Student: A tryptophan sits in a loop at the site of interest on our target, a zinc-ribbon domain-containing protein from Streptomyces. The binder is a nanobody.

The target sequence is: MGYELRAQYAEGASPSSAGPLLEIWHMTEEGETQALCGRRLDPAAWTQPSTAWGTPAADPFCRECGVRYLRMGVG

The starting nanobody is: QLQLVESGGGLVQAGGSLRLSCTASGSSNAMGWFRQGPGKEREFVASILTITGSTYYVDSVKGRFTISRDNAKNTLYLQMNSLKSEDTAVYYCAAVTPVGGILVYHWGKGTRVTVSS

Backbone model:
């Protein structure tokens, strides 16, 4: 089971808009558009591999997604 | 190989405080504290992102526990205030890195915290 990051844009922004319209990153299962926090995201939104999590490339990051991601990976 | 050494556990009365420490031999995307109470599964307590400093807490400890990190010493702290009997557990330090779409954890040996009434 793999995860990836997917962007949430500011209200009225789209994936085709310039970068300053990015609001926050979320975590999803790969290929999914519903974040771990429950928010539905644009299927065309930018994505990043999960290795970006915890780096500036994925900042800001949804706090609820972070808690759920950390709890899901306990092994 | 990343190594983690916890300290600071002990016996404390309810309402008291303890500060846990964890020294790491290397770095990771995030560090955190997990705990395992008697007869329970290991559960997430708190985490901090190494670079950005963003923090995450389980709801049951918000307002009572504070996670922090000293970058110069590569040491993670958990300040535990207003301790309750349900906080009794072995506390594990963890370093957390995403690899291939999953999280990889490196665990310490744990430090025991007992909260008495």

How should I read the trials?

Tutor: All structures and binding effects here are computed, and none has been checked by experiment. Each trial makes swaps in the template, meaning the best nanobody so far. Numbering runs sequentially along each chain rather than by an antibody scheme. The starting design has no reliably predicted position on the target.

Student: Do M31T and Y105Q leave binding unchanged?

Tutor: No, predicted binding goes down. Both swaps put smaller, polar side chains in place of larger ones. Neither design docks convincingly, so contacts cannot explain the drop, and the starting design remains the template.

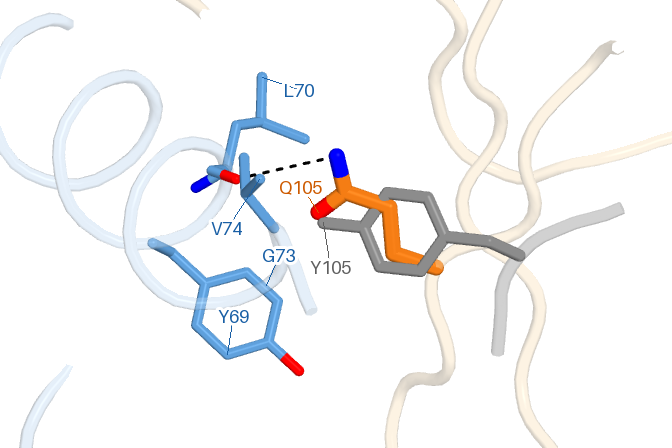
Y105Q near target Y69, L70, G73 and V74, with the old side chain gray, the new one orange and target residues blue. These views use one predicted model apiece and draw its polar contacts as dashes; the description keeps to bonds found in a majority of the models.

Student: Could T97N with P98F boost affinity?

Tutor: Yes, predicted binding improves, and this becomes the template. The nanobody now has a defined pose, with its F98 against target W53, that loop tryptophan. Binder N97 makes no consistent contact. Pairing two aromatic side chains plausibly helps, though the swaps come together and neither can take sole credit.

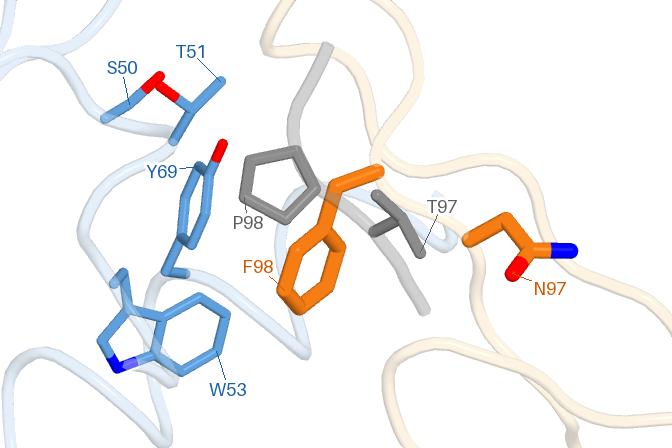
P98F and T97N, with target S50, T51, W53 and Y69.

Student: After L103D and Y105L, how well does it bind?

Tutor: Far less well, by the prediction. In the template, L103 rests against target Y69 and G73, while Y105 hydrogen-bonds to the backbone of target L70 and lies against G73 and V74. The variant has no dependable pose. Putting charge into a nonpolar contact and removing a hydrogen bond could both contribute.

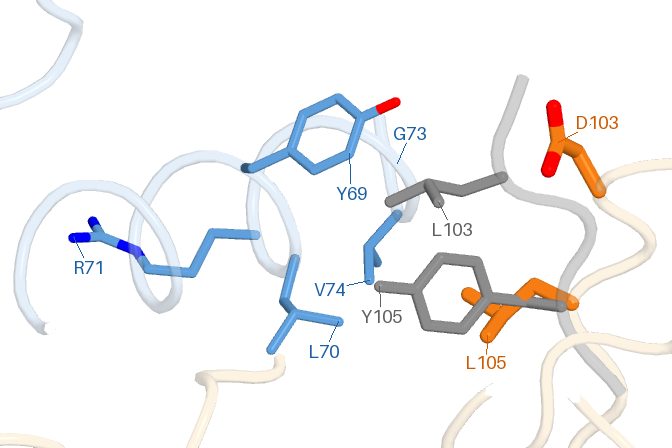
Y105L and L103D laid onto the earlier pose, beside target Y69, L70, G73 and V74.

Student: Suppose I say Y105R impairs recognition. True?

Tutor: True, modelled recognition is impaired. Arginine can donate hydrogen bonds, but it replaces the ring lying on target G73 and V74 with a flexible, charged chain. On this template, the swap leaves the docking uncertain.

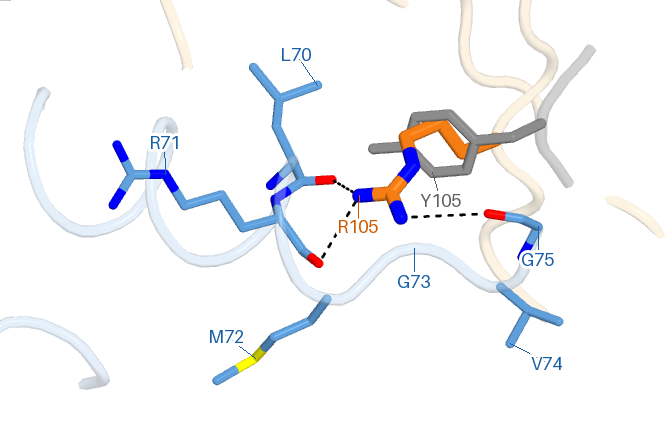
Y105R beside the target stretch from L70 to G75.

Student: Do Y56F and G101E leave binding unchanged?

Tutor: No, computed binding falls sharply. Binder Y56 hydrogen-bonds to target W53 and nestles among W53, F61, R63, G66, V67 and L70. Binder G101 bonds through its backbone to target Y69. The variant cannot be placed reliably, and either the missing hydroxyl or the loss of glycine's flexibility might be responsible.

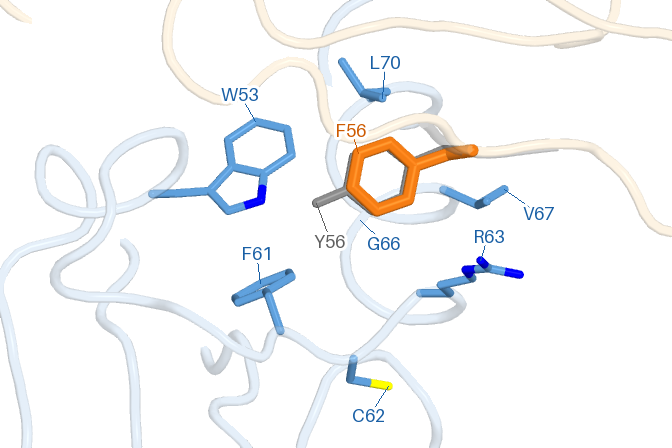
Y56F laid onto the earlier pose, among target W53, F61, R63, V67 and L70.

Student: Could S47M with F98I strengthen binding?

Tutor: No, binding is expected to stay about level, so the template stays. Binder M47 presses on target L70, which serine only grazes, and I98 meets target T51 as well as W53. Extra contacts need not bring a gain. In this pairing, at least, position 98 manages without an aromatic ring.

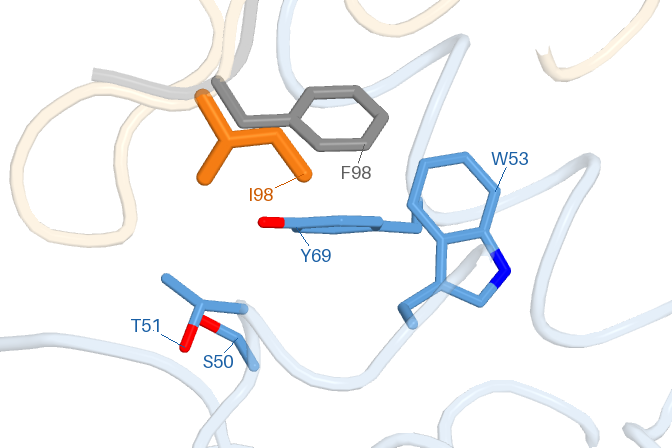
F98I beside target S50, T51, W53 and Y69.

Student: How well does it bind after I51N and T52N?

Tutor: Much less well, the prediction says. In the template, I51 brushes target G54 and T52 leans on target T55. With two asparagines, no clear pose emerges. This target loop may prefer less polar, branched neighbors, or the swaps may disturb the nanobody's own loop.

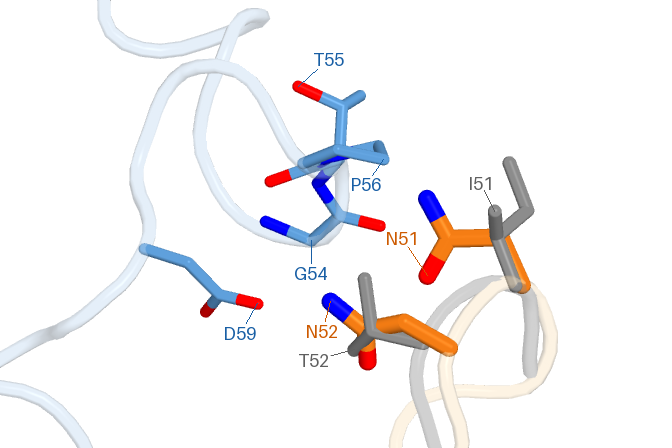
T52N and I51N laid onto the earlier pose, near target G54, T55 and P56.

Student: Is it true that Y105H would impair recognition?

Tutor: True, predicted recognition weakens, and the placement becomes uncertain. Histidine keeps a ring but is shorter than tyrosine. It may be unable to reach the backbone of target L70 while also covering G73 and V74.

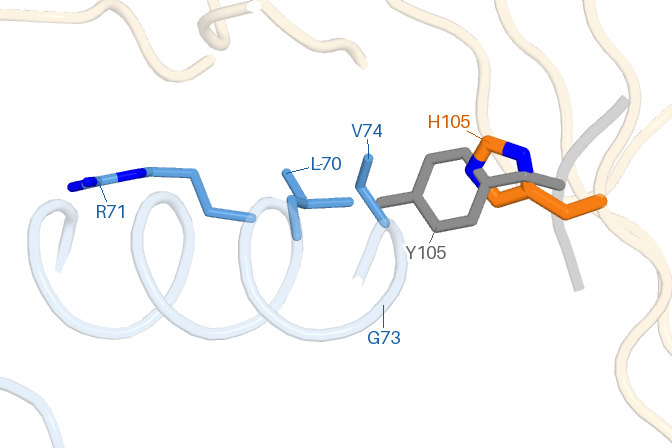
Y105H laid onto the earlier pose, with target L70, R71, G73 and V74.

Student: Does L103T alone leave binding as it is?

Tutor: No, modelled binding drops steeply, with no trustworthy pose. This single swap shows that binder position 103 is sensitive in its own right. Threonine is shorter and more polar than leucine, so it probably makes a poor cover for target Y69 and G73.

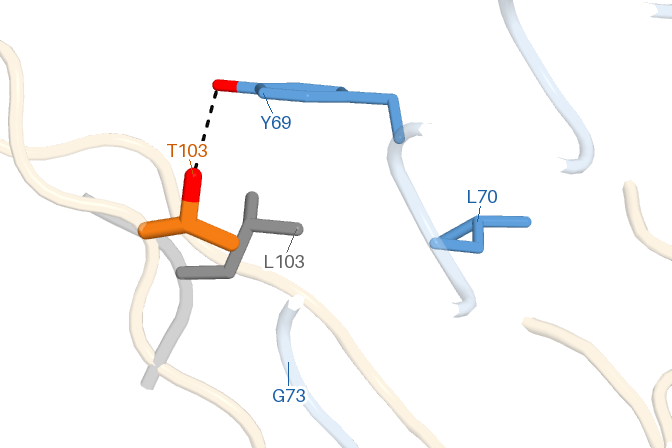
L103T next to target Y69, L70 and G73.

Student: Could N97S and F98Y raise affinity?

Tutor: No, they are predicted to reduce it. Binder N97 has no lasting contact to lose, while F98 sits against target W53. Tyrosine adds a hydroxyl that may be awkward to bury there. But the variant has no settled pose, and the serine could also matter by altering the binder's loop.

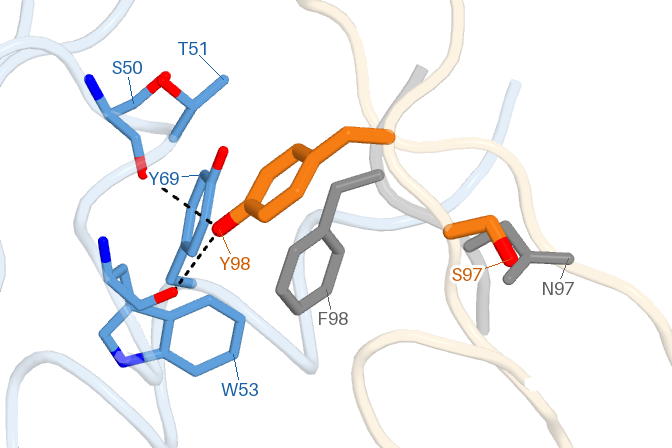
F98Y and N97S, with target S50, T51, W53 and Y69.

Student: After S54R and L103V, how does the nanobody fare?

Tutor: Its computed binding is far weaker. Binder S54 only skims target D59, and although arginine could in principle pair with that acid, no reliable pose supports the idea. Valine keeps binder position 103 nonpolar but may fall short of target Y69 and G73. The two effects cannot be separated.

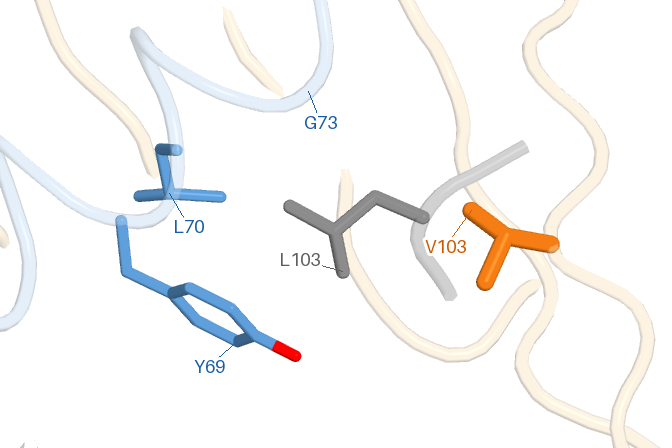
L103V laid onto the earlier pose, beside target Y69, L70 and G73.

Student: F98S with L103W would impair recognition. True?

Tutor: True, and severely so in the prediction, which gives no clear docking. Serine removes the binder ring that meets target W53, while tryptophan brings much more bulk to the spot beside target Y69 and G73. One swap may leave a gap and the other cause crowding.

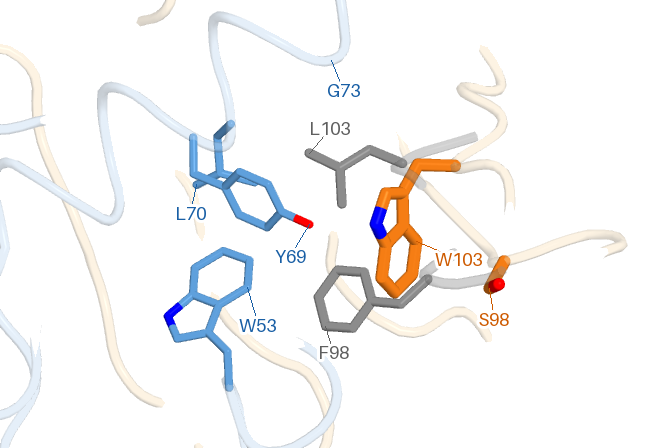
L103W and F98S laid onto the earlier pose, with target W53, Y69, L70 and G73.

Student: Does Y56F by itself leave binding unchanged?

Tutor: No, predicted binding goes far down even with binder G101 intact, and the pose is again unresolved. The only group removed is the hydroxyl that bonds to target W53. That suggests a large ring at this position depends on its polar anchor to sit well.

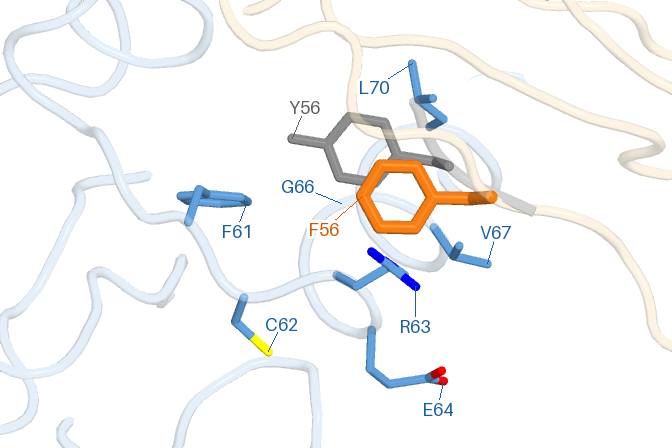
Y56F among target F61, R63, G66, V67 and L70.

Student: Could T52V and L103V tighten binding?

Tutor: No, a large loss is predicted, without a credible pose. Valine resembles threonine in shape but lacks its hydroxyl, changing the surface offered to target T55. The shorter side chain facing target Y69 and G73 is again a suspect, though neither swap is isolated here.

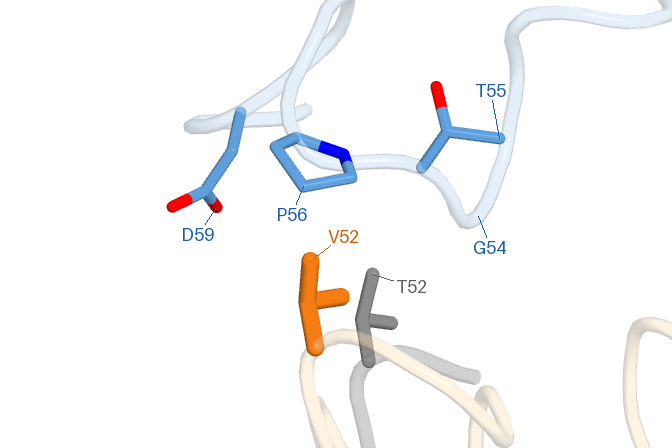
T52V near target G54, T55, P56 and D59.

Student: After I51T alone, how well does it bind?

Tutor: Far worse than the template, as modelled, and its placement is unclear. Binder I51 has only a glancing contact with target G54, so the contacts do not explain a loss this large. The isoleucine might support the shape of its own loop.

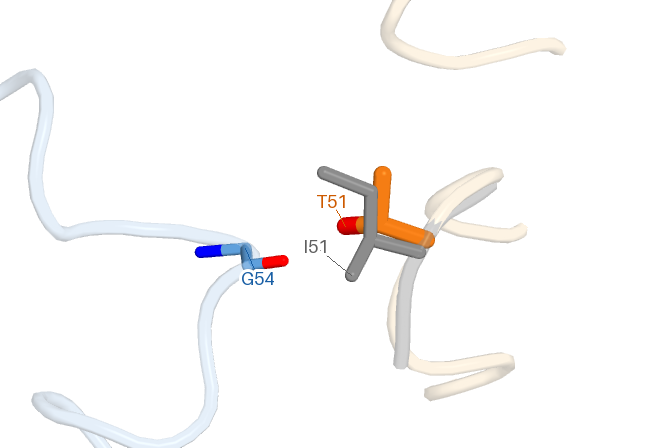
I51T laid onto the earlier pose, beside target G54.

Student: Would it be true to say S54T with Y56L impairs recognition?

Tutor: Not true; predicted recognition improves, and both swaps enter the template. Binder T54 rests on target R63, where serine only skims D59. L56 gives up the hydrogen bond to target W53 and the contacts with F61, V67 and L70, but still meets W53, R63 and G66. Elsewhere, binder I51 gains target T55 and binder L103 gains target L70.

So that hydrogen bond is dispensable in this setting. Perhaps leucine settles where a rigid phenylalanine cannot, or perhaps the new threonine compensates.

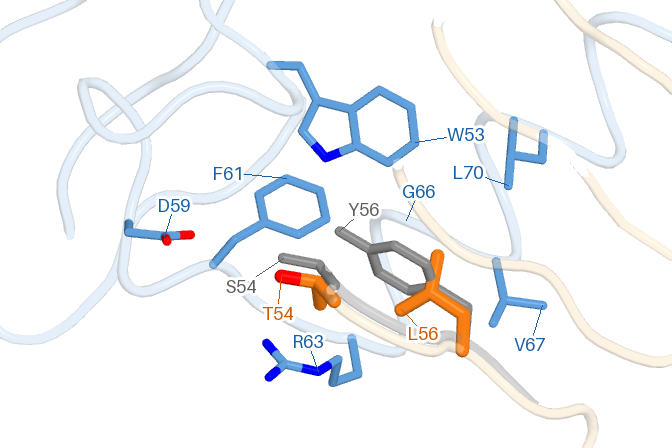
Y56L and S54T, with target W53, D59, F61, R63 and G66.

Student: Do I51T and L103N leave binding where it is?

Tutor: No, expected binding falls a long way. The template's I51 now lies against target T55, and its L103 spans target Y69, L70 and G73. Both become polar, and no firm pose remains. This fits the earlier losses from single swaps at each position.

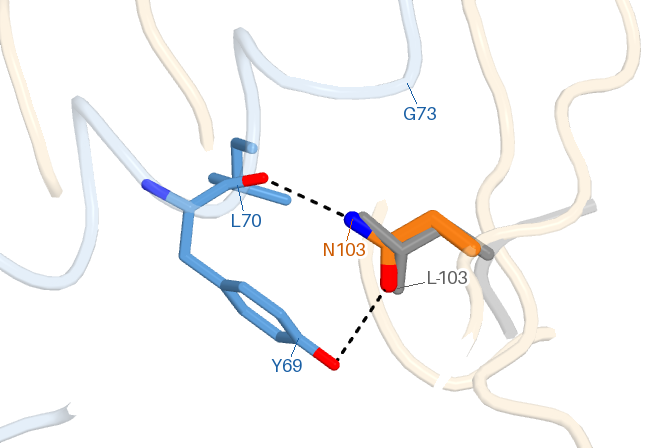
L103N beside target Y69, L70 and G73.

Student: Could N29H boost affinity?

Tutor: Yes, computed binding improves, and H29 joins the template. The asparagine has no stable partner, whereas histidine hydrogen-bonds to the backbone of target W53 and lies against W53 and G54. A polar ring seems to suit this loop by offering both a bond and a flat surface.

Other contacts shift too. Binder F98 leaves W53 for target S50, T51 and Y69, while binder T54 loses target R63 and binder L103 loses target L70.

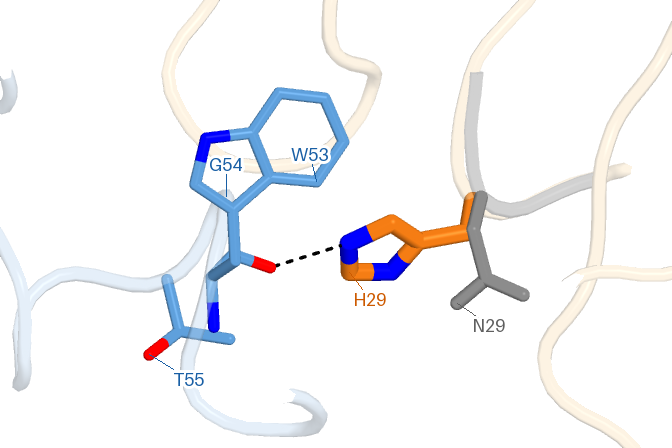
N29H next to target W53, G54 and T55.

Student: After V96W and Y105R, how well does it bind?

Tutor: Better than before, by the prediction, and both swaps are kept. Binder V96 hardly reaches target L70, but W96 presses against it and hydrogen-bonds to its backbone. Binder R105 retains tyrosine's bond to the L70 backbone and its contact with G73. It adds bonds to the backbones of target R71, G73 and G75, plus a main-chain bond with V74.

Binder L56 also regains target V67, L103 regains target L70, and I102 picks up target V74, which binder F34 and W107 release.

Arginine plausibly suits the exposed carbonyls where the target's helix ends. Yet Y105R alone lowers predicted binding on an earlier template, so its value seems to depend on W96, the intervening swaps, or both.

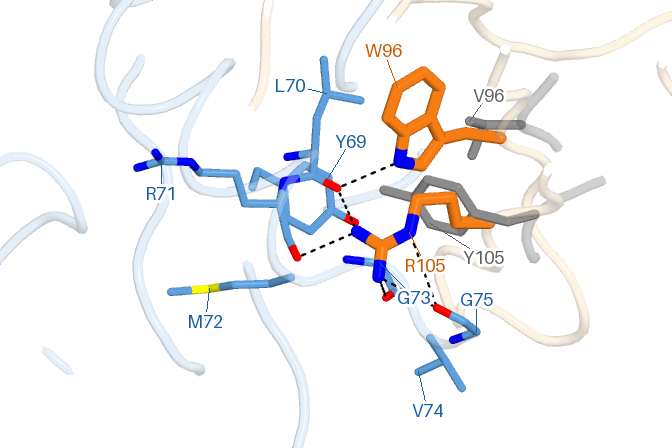
Y105R and V96W along the target stretch from Y69 to G75.

Student: Which design is best overall?

Tutor: This latest template, carrying N29H, S54T, Y56L, V96W, T97N, P98F and Y105R. It is predicted to bind far better than the start, with a confidently modelled interface.

Its sequence is: QLQLVESGGGLVQAGGSLRLSCTASGSSHAMGWFRQGPGKEREFVASILTITGTTLYVDSVKGRFTISRDNAKNTLYLQMNSLKSEDTAVYYCAAWNFVGGILVRHWGKGTRVTVSS

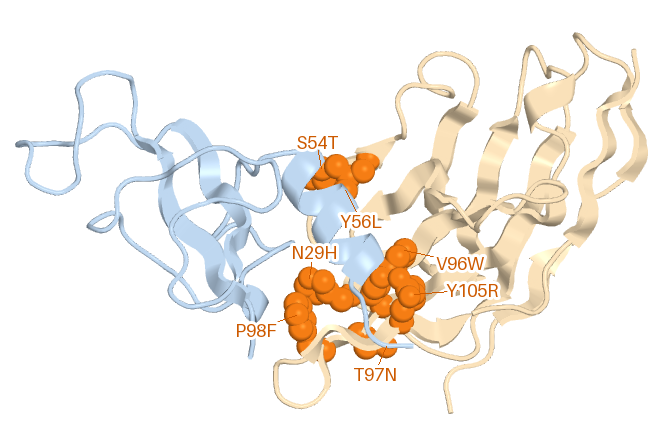
The whole final complex, with the target pale blue, the binder pale orange and side chains that differ from the start as orange spheres.

Student: What does this target want from a binder?

Tutor: The predictions favor nonpolar cover along the target helix from R63 to R71, supplied by binder F34, F44, L56, W96, F98 and L103. Leucine is preferred at 103, since every variant replacing it fares much worse. Position 98 appears to suit a hydrophobic side chain, and leucine works at 56 alongside T54.

Around target W53, they favor histidine at binder position 29 to reach the backbone, with binder L49 against target W53 and F61, and binder I51 and T52 against target T55. At the target's tail, they favor hydrogen bonds to the backbone, made by binder R105 in company with W96 and W107.

They argue against polar replacements at binder positions 51 and 103, phenylalanine at 56, and giving up Y105 for histidine or arginine without supporting swaps.